The target was a bacterial myrcene/ocimene synthase.

Target sequence: MRLFSGKVVPLAEELITALVENKDIECESKHEATLDLQAVFHSYLQSEREATEKAKDILQARGLPQSEFSRIRRLAAEQKGIKVGEDVLDYLLDQLIEMLLHSHNIDEVFGEDHDLRRRMRPVLRKYLELDEALDAEVRSKLRHVQEGSRTWEVEYKRVMDDIQRRKGLV

Starting binder sequence: EKIGDLYREEFREIARLAGESLEAARRQFQEFIRRHAGGDGKLAFLFQAHFPRALMSAFPPEEALRRFQAIMS

Folding the sequences together gives this model.
């Protein structure tokens, strides 16, 4: 699971719309409330970028194989006080709820914690699971290349980067 | 008390500084975090989310993001 920077605006808009339409929150300006949630996502993306870069530096400095990247990235993320991978969904729900409770653009929060999570989870999951669909698409384009080979690693990164740019995800 | 109300003027001042000097804004933001969050990582993250929100009020969205990233780097 991963948040794409190109999806921050539509994700925040969809979350605020769902919360307002179901009367979980009250706000005078949906636009201002949307900007509040965008700020949560941008703050997360900055910390996630720093954790990713730290993990790359650790792999290089210690001569670790690329297979260790996910483990090292999770450790770097924990040092920064954020979650990545399968824990990102619940982590972001926590941060979104804190913003809803603390923003002056949110006049009232009527929903209880579990109601807010139930409302937001399917919306957030839809956007966070986009990376899994892209992985499947890239693998489909590379099925004639042996997975785990150096050629596969290079082509996977190239094709994935290209698809992300074409879809406006980055 | 809502954090967005308590510290609104300080966030606006830091955002205004970001229009003049990114280094001055970075120093004042780091000082703000030290002063008001202490060692509380959860509170520090909440302030870090409120700060880019203040930049979005002071600048066009893309410019606000560039300034936020530069300040945090």
């Amino acid at each position: 699971m991963r948040l794409f920077s190109g999806k921050v605006v539509p994700l925040a808009e969809e979350l605020i719309t769902a919360l307002v339409e179901n009367k979980d929150i009250e706000c005078e300006s949906k636009h201002e409330a949307t900007l509040d949630l965008q700020a949560v996502f941008h703050s997360y993306l900055q910390s996630e970028r720093e954790a990713t870069e730290k993990a790359k530096d650790i792999l290089q400095a210690r001569g670790l194989p690329q297979s260790e990247f996910s483990r090292i990235r999770r450790l770097a993320a924990e040092q920064k006080g954020i979650k990545v991978g399968e824990d990102v969904l619940d982590y972001l729900l926590d941060q979104l709820i804190e913003m809803l409770l603390h923003s002056h653009n949110i006049d009232e929060v009527f929903g209880e914690d579990h109601d807010l999570r139930r409302r937001m989870r399917p919306v957030l999951r839809k956007y966070l699971e986009l990376d899994e669909a892209l992985d499947a698409e890239v693998r489909s384009k590379l099925r004639h290349v042996q997975e785990g080979s150096r050629t596969w690693e290079v082509e996977y990164k190239r094709v994935m980067d290209d698809i992300q740019r074409r879809k406006g995800l980055v | 008390e809502k954090i967005g109300d308590l510290y609104r003027e300080e966030f606006r001042e830091i955002a205004r500084l970001a229009g003049e000097s990114l280094e001055a804004a970075r120093r004042q933001f780091q000082e703000f975090i030290r002063r008001h969050a202490g060692g509380d990582g959860k509170l520090a993250f909440l302030f870090q989310a409120h700060f880019p929100r203040a930049l979005m009020s002071a600048f066009p969205p893309e410019e606000a993001l560039r300034r936020f990233q530069a300040i945090m780097s």

All structures and binding outcomes here were computed, not measured.

## Trial 1: Glu1 and Arg53

The starting binder served as the first template. Its Glu1, a loop residue grazing target His102, was swapped to Tyr, and Arg53 in helix 3 to Gly. Arg53 had formed salt bridges with target Glu32 and Asp36 and rested against Leu35. The pair greatly weakened predicted binding, and no reliable pose emerged. Losing the positive charge opposite an acidic patch was a likely cause, though neither swap was isolated.

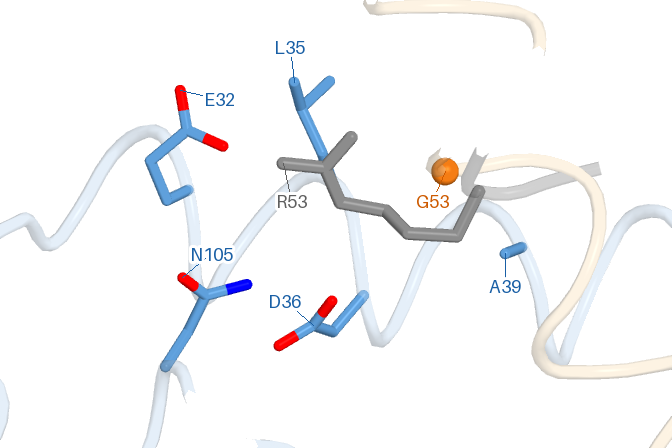
Arg53 to Gly, overlaid on the earlier pose, with the old side chain gray, the new residue orange and target residues, including Glu32, Leu35 and Asp36, blue. Here and below, any dashes link polar atoms that lie close in one sampled model; a bond that most other predictions lack is treated as absent in the text.

## Trial 2: Gly4

Binder Gly4 in helix 1, whose backbone hydrogen-bonded to that of target His102, became Ala. Computed for this swap: weaker binding. Ala4 only brushed target His102 and His104, without the bond. In this template, the added methyl may have kept the backbones apart.

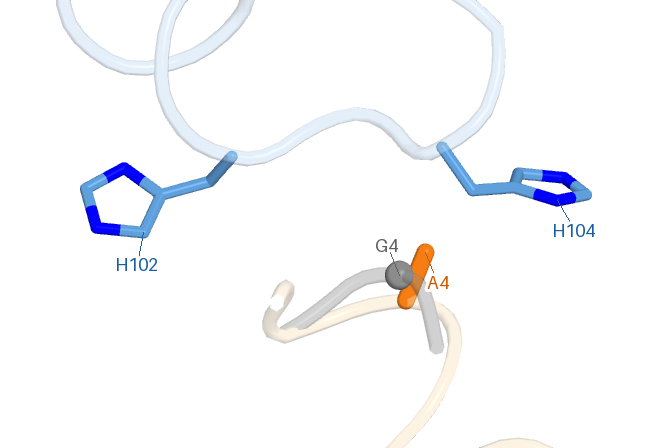
Gly4 to Ala beside target His102 and His104.

## Trial 3: Lys2

Lys2 to Leu replaced a binder loop residue that lay against target His102 and hydrogen-bonded to the backbone of Ser103 and Ile106. The verdict was reduced predicted binding. Leu2 made no lasting contact, and binder Gly4 lost its backbone bond. A leucine side chain cannot donate hydrogen bonds, which probably left this end unanchored.

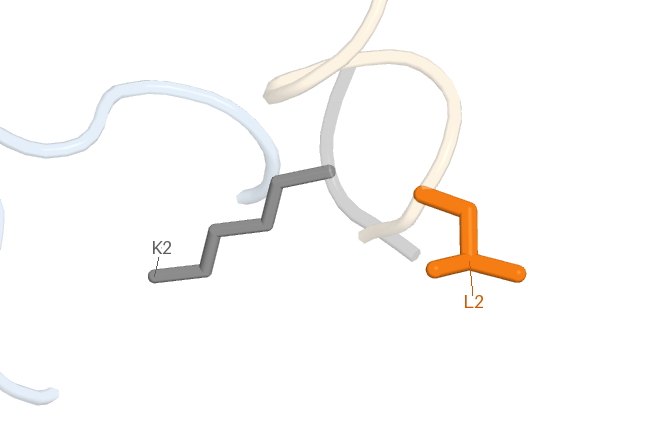
Lys2 to Leu, with the old binder overlaid on the new pose and no target residue near enough to draw.

## Trial 4: Lys42, Phe45 and Met72

The swaps were Lys42 to Leu and Phe45 to Asn in helix 3, and Met72 to Tyr in helix 4. Lys42 had paired with target Glu98, Phe45 had touched target Ser43, Tyr44 and Gln95, and Met72 had met target Gln46. Together they weakened predicted binding and left the pose uncertain. Giving up both a salt bridge and aromatic packing was a plausible cause.

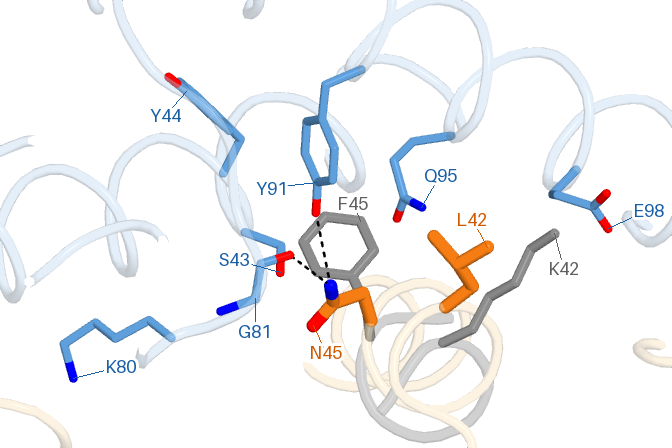
Phe45 to Asn and Lys42 to Leu near target Ser43, Tyr44, Gln95 and Glu98.

## Trial 5: Lys2, Arg8 and Leu46

Lys2 to Glu came with Arg8 to Glu in helix 1 and Leu46 to Ala in helix 3. Lys2 had bonded to the target backbone, Arg8 had touched target His104, and Leu46 had met target Glu98 and His102. Computed for the set: much weaker binding, with no dependable pose. Glutamate cannot replace lysine as a donor, and the added negative charge may have been repelled near target Asp107.

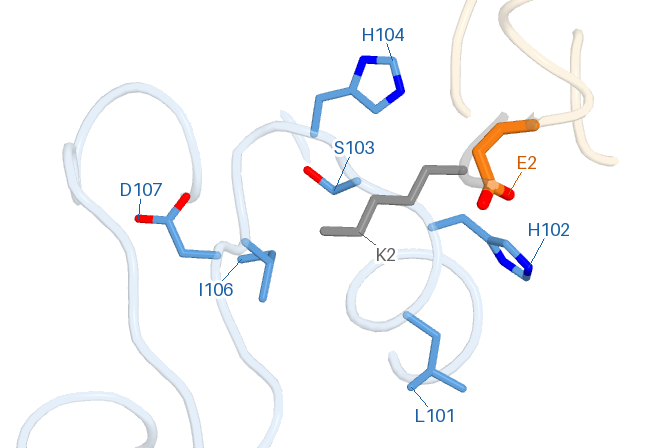
Lys2 to Glu near target His102, Ser103, Ile106 and Asp107.

## Trial 6: Ala58

Binder Ala58 in helix 3, which had no persistent target contact, became Arg. The verdict was reduced predicted binding. The binder could not be placed with confidence, and the contacts offered no explanation.

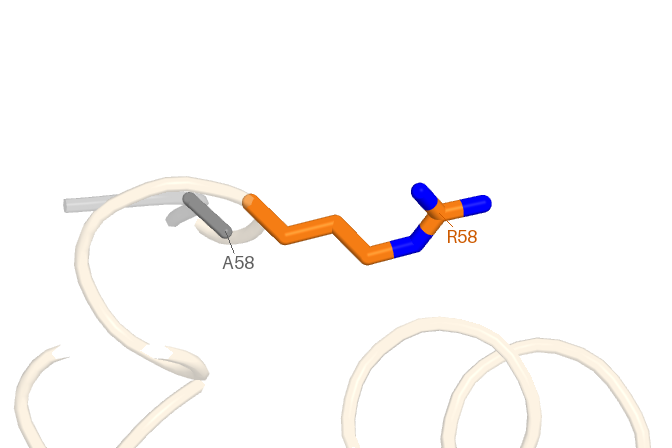
Ala58 to Arg, with no target residue within drawing range.

## Trial 7: Leu46

Leu46 to Gly removed the binder side chain lying against target Glu98 and His102. The swap greatly strengthened predicted binding, and this design became the template.

Gly46 only skimmed target Gln95 and Glu98. Binder Phe45 gained contact with target Glu98, and Met56 with target Ala39, while the Gly4 backbone bond and Lys42 salt bridge disappeared. Less bulk may have let helix 3 settle better with this set of neighbours.

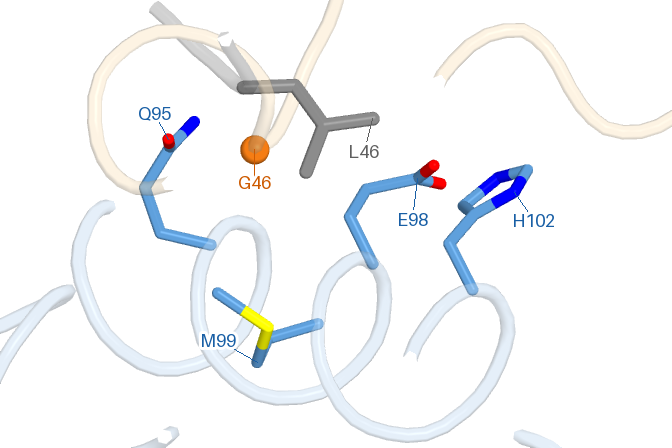
Leu46 to Gly facing target Gln95, Glu98, Met99 and His102.

## Trial 8: Arg8 and Gln69

Arg8 to Lys was paired with Gln69 to Asn in helix 4. Arg8 had hydrogen-bonded to target His104 and the His102 backbone, while Gln69 had grazed target Gln46 and Arg49. Computed for the pair: weaker binding. Asn69 kept its faint contacts and Gly4 regained its bond, but Lys8 scarcely reached target His104. Lysine probably could not reproduce the bonding of arginine's broader tip.

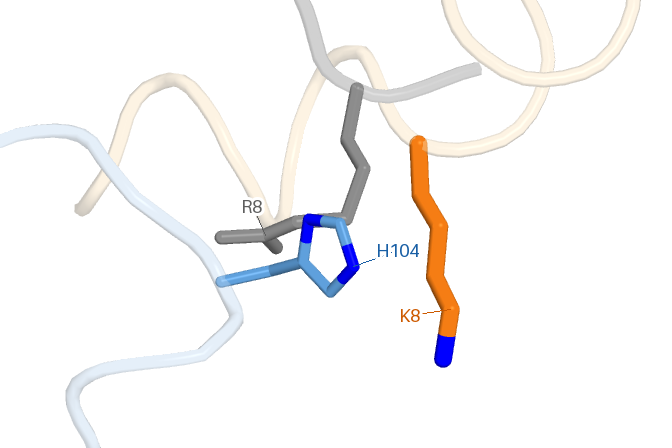
Arg8 to Lys near target His104, with the old binder overlaid on the new pose.

## Trial 9: Phe45

Binder Phe45, now against target Gln95 and Glu98, became Gln. This weakened predicted binding. Gln45 instead touched target Gly81 and Tyr91, hydrogen-bonding to the latter. The new bond apparently did not make up for the ring's broad packing surface.

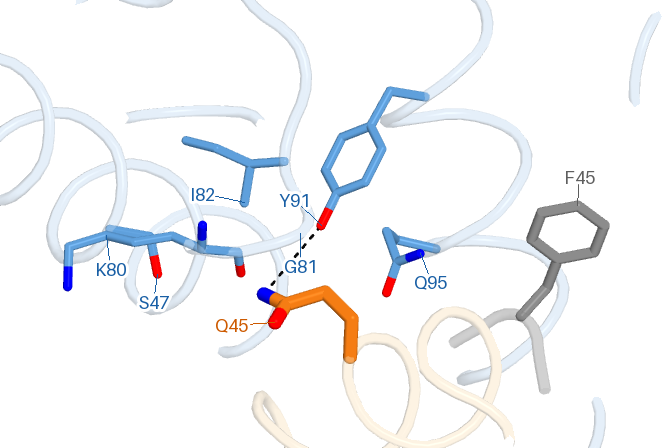
Phe45 to Gln near target Gly81, Tyr91 and Gln95, with the old binder overlaid on the new pose.

## Trial 10: Arg8 and Ala49

Arg8 to Lys, at the contact with target His102 and His104, was combined with Ala49 to Leu in helix 3. Ala49 had sat against target Ala39 and Val40. The verdict was sharply reduced predicted binding, without a trustworthy pose. The drop exceeded that of trial 8, which shared Lys8, suggesting that leucine crowded a tight spot.

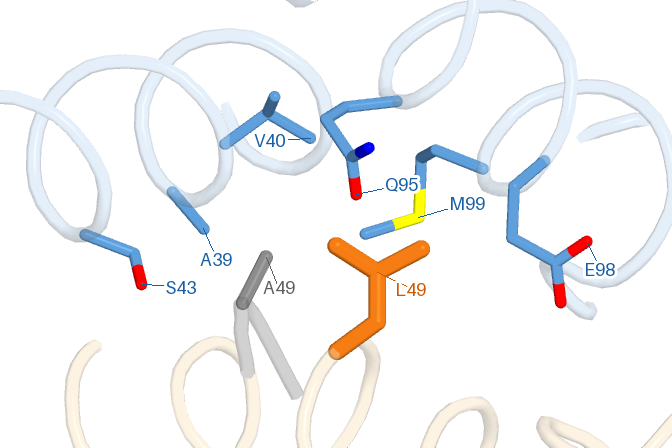
Ala49 to Leu near target Ala39, Val40, Ser43 and Met99.

## Trial 11: Met56 and Met72

The swaps were Met56 to Leu in helix 3 and Met72 to Phe. Met56 had covered target Leu35, Gln38 and Ala39, and Met72 had touched target Gln46. They weakened modelled binding. Leu56 no longer reached target Gln38, although Phe72 added target Glu50. Flexible methionine may have fitted better at either site.

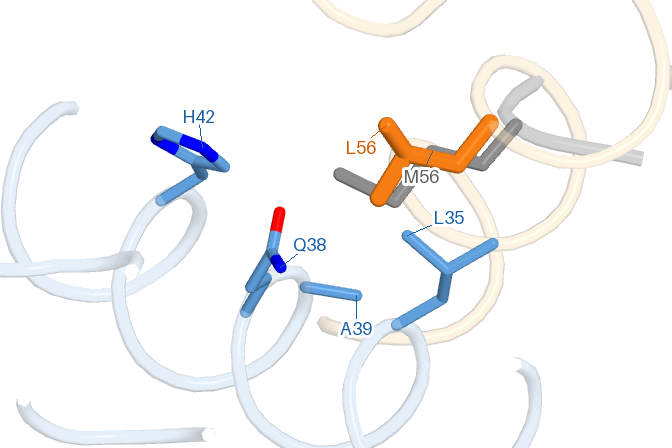
Met56 to Leu beside target Leu35, Gln38, Ala39 and His42.

## Trial 12: Gly4, Arg53 and Leu65

Gly4 to Asn and Arg53 to Lys accompanied Leu65 to Pro. Gly4 had grazed target His102, Arg53 had bridged target Glu32 and Asp36, and Leu65 had met target His42. Computed for the set: far weaker binding, with no reliable placement. Proline may have distorted helix 4, or lysine may have served the acidic patch poorly, but the effects could not be separated.

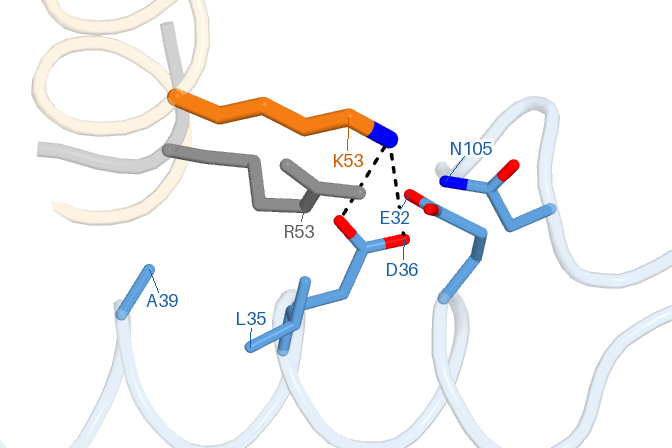
Arg53 to Lys near target Glu32, Leu35 and Asp36.

## Trial 13: Gly4 and Pro52

Gly4 to Ala was paired with Pro52 to Tyr in helix 3. Gly4 had lightly touched target His102, and Pro52 had rested on target Ala39. The verdict was improved predicted binding, and both swaps joined Gly46 in the template.

Ala4 and binder Ile3 made backbone hydrogen bonds to target His102, and Ala4 packed against target Ser103 and His104. Tyr52 spanned target Ala39 and His42, which binder Leu65 no longer touched. Replacing proline may have made the helix more regular while adding surface. Ala4 alone had hurt in trial 2, so its fit seemed to depend on context.

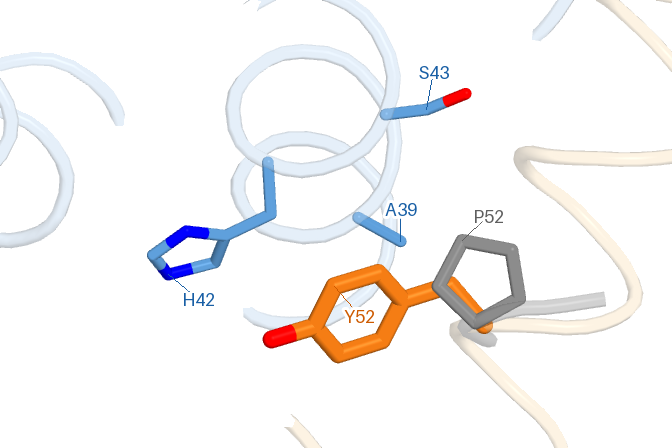
Pro52 to Tyr beside target Ala39, His42 and Ser43.

## Trial 14: Lys2, Lys42 and His50

Lys2 to Arg and Lys42 to Arg came with His50 to Phe in helix 3. Lys2 had held the backbone of target Ser103 and Ile106, Lys42 had again paired with target Glu98, and His50 had touched target Met99 and His102. The swaps weakened predicted binding.

Arg2 added a bond to the target Asp107 backbone, Arg42 switched to target Asp94 and Tyr91, and Phe50 added target Ser103. However, binder Ile3 lost its backbone bond and Phe45 left target Val40, perhaps outweighing those gains.

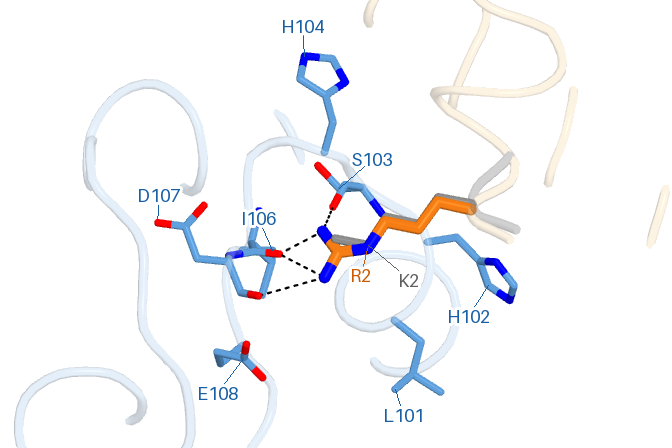
Lys2 to Arg near target His102, Ser103, Ile106 and Asp107.

## Trial 15: Lys2 and Ala49

Binder Lys2, bonded to target Ser103 and Ile106, became His, and Ala49, against target Val40, became Glu. Computed for the pair: much weaker binding. His2 bonded to the target His102 backbone instead, while binder Ile3 and Ala4 lost their bonds there. Glu49 hydrogen-bonded to target Ser43 but lay among Ala39, Val40 and Met99. A shortened anchor and a charge in nonpolar surroundings were both plausible costs.

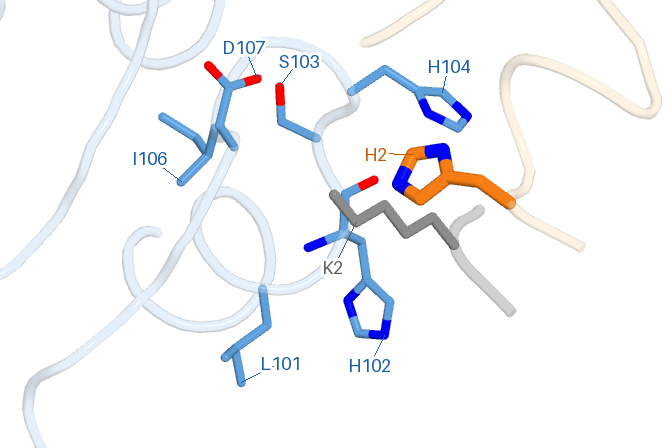
Lys2 to His near target His102, Ser103, His104 and Ile106.

## Trial 16: His50

Binder His50, against target Met99 and His102, was swapped to Phe alone. The verdict was greatly reduced predicted binding. Phe50 kept those partners and added target Ser103, so the contacts did not account for the loss.

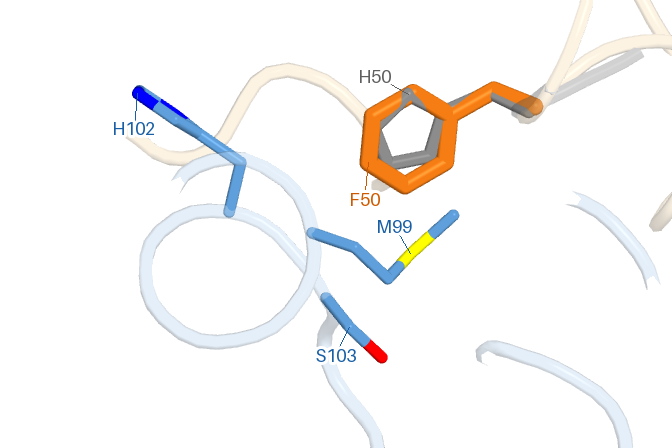
His50 to Phe beside target Met99, His102 and Ser103.

## Trial 17: Gly46

Gly46 to Leu restored the starting residue at a binder position now without lasting target contact. It weakened predicted binding. Leu46 touched target Glu98, while binder Gln48 lost its hydrogen bond to target Ser47. As trial 7 had suggested, bulk here may have shifted helix 3 in this background.

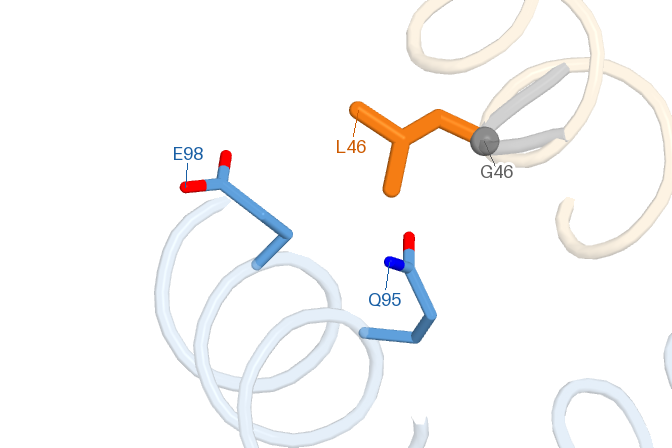
Gly46 to Leu near target Gln95 and Glu98.

## Trial 18: Ile14, Gly46 and His50

Ile14 to Ala in helix 1 was combined with Gly46 to Leu and His50 to Phe. Of the old residues, only His50 had steadily touched the target, at Met99 and His102. Computed for the set: tighter binding, and all three swaps were kept.

Leu46 now reached target His102 as well as Glu98, Phe50 met target Met99, His102 and Ser103, and Ala14 stayed off the interface. Two swaps that had each hurt alone were thus part of a gain. Ala14 may have made room within the binder, or Leu46 and Phe50, a helical turn apart, may have suited each other. No variant separated these possibilities.

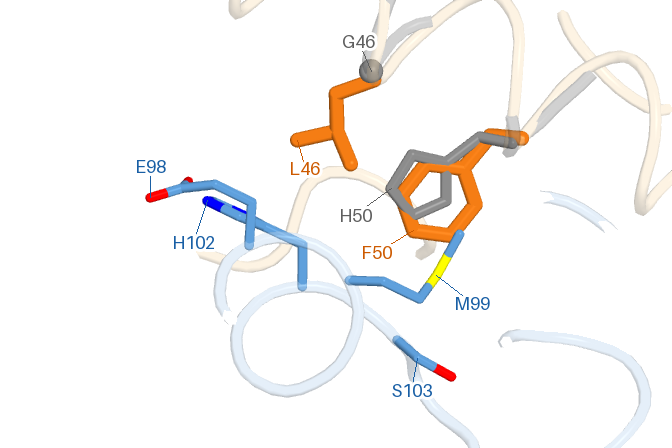
His50 to Phe and Gly46 to Leu beside target Glu98, Met99, His102 and Ser103.

## The best design and what the predictions favored

Trial 18 gave the best design, with a confidently modelled interface and far better predicted binding than the start. Its net swaps were Gly4 to Ala, Ile14 to Ala, His50 to Phe and Pro52 to Tyr.

Final binder sequence: EKIADLYREEFREAARLAGESLEAARRQFQEFIRRHAGGDGKLAFLFQAFFYRALMSAFPPEEALRRFQAIMS

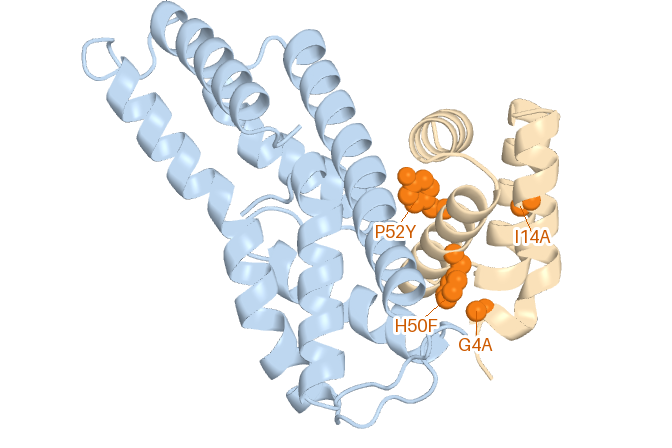
The final complex, with the target pale blue, the binder pale orange and side chains that differ from the start as orange spheres.

Along target His102 to Ile106, the predictions favored a long hydrogen-bond donor at binder position 2, lysine in every template, with the backbones of Ile3 and a small residue 4 close to target His102. Arginine appeared preferable to lysine at position 8, though that swap was never isolated.

Binder helix 3 carried most of the interface. The favored design placed aromatic Phe45 near target Tyr44 and Gln95, polar Gln48 at target Ser43 and Ser47, and small Ala49 against target Val40. Aromatic Tyr52 covered target Ala39 and His42, positive Arg53 met target Glu32 and Asp36, and flexible Met56 lay over target Leu35 and Gln38. From helix 4, Phe68, Gln69 and Met72 gathered around target Gln46.

Binder positions 46 and 50 were best judged together: the predictions favored Gly with His while Ile14 was present, and favored Leu with Phe, tested only alongside Ala14, still more. They disfavored Leu at position 2 and Gln at 45. On the weaker evidence of combined swaps, they also argued against bulk or charge at 49, acidic residues at 2 and 8, proline in helix 4 and the loss of Arg53.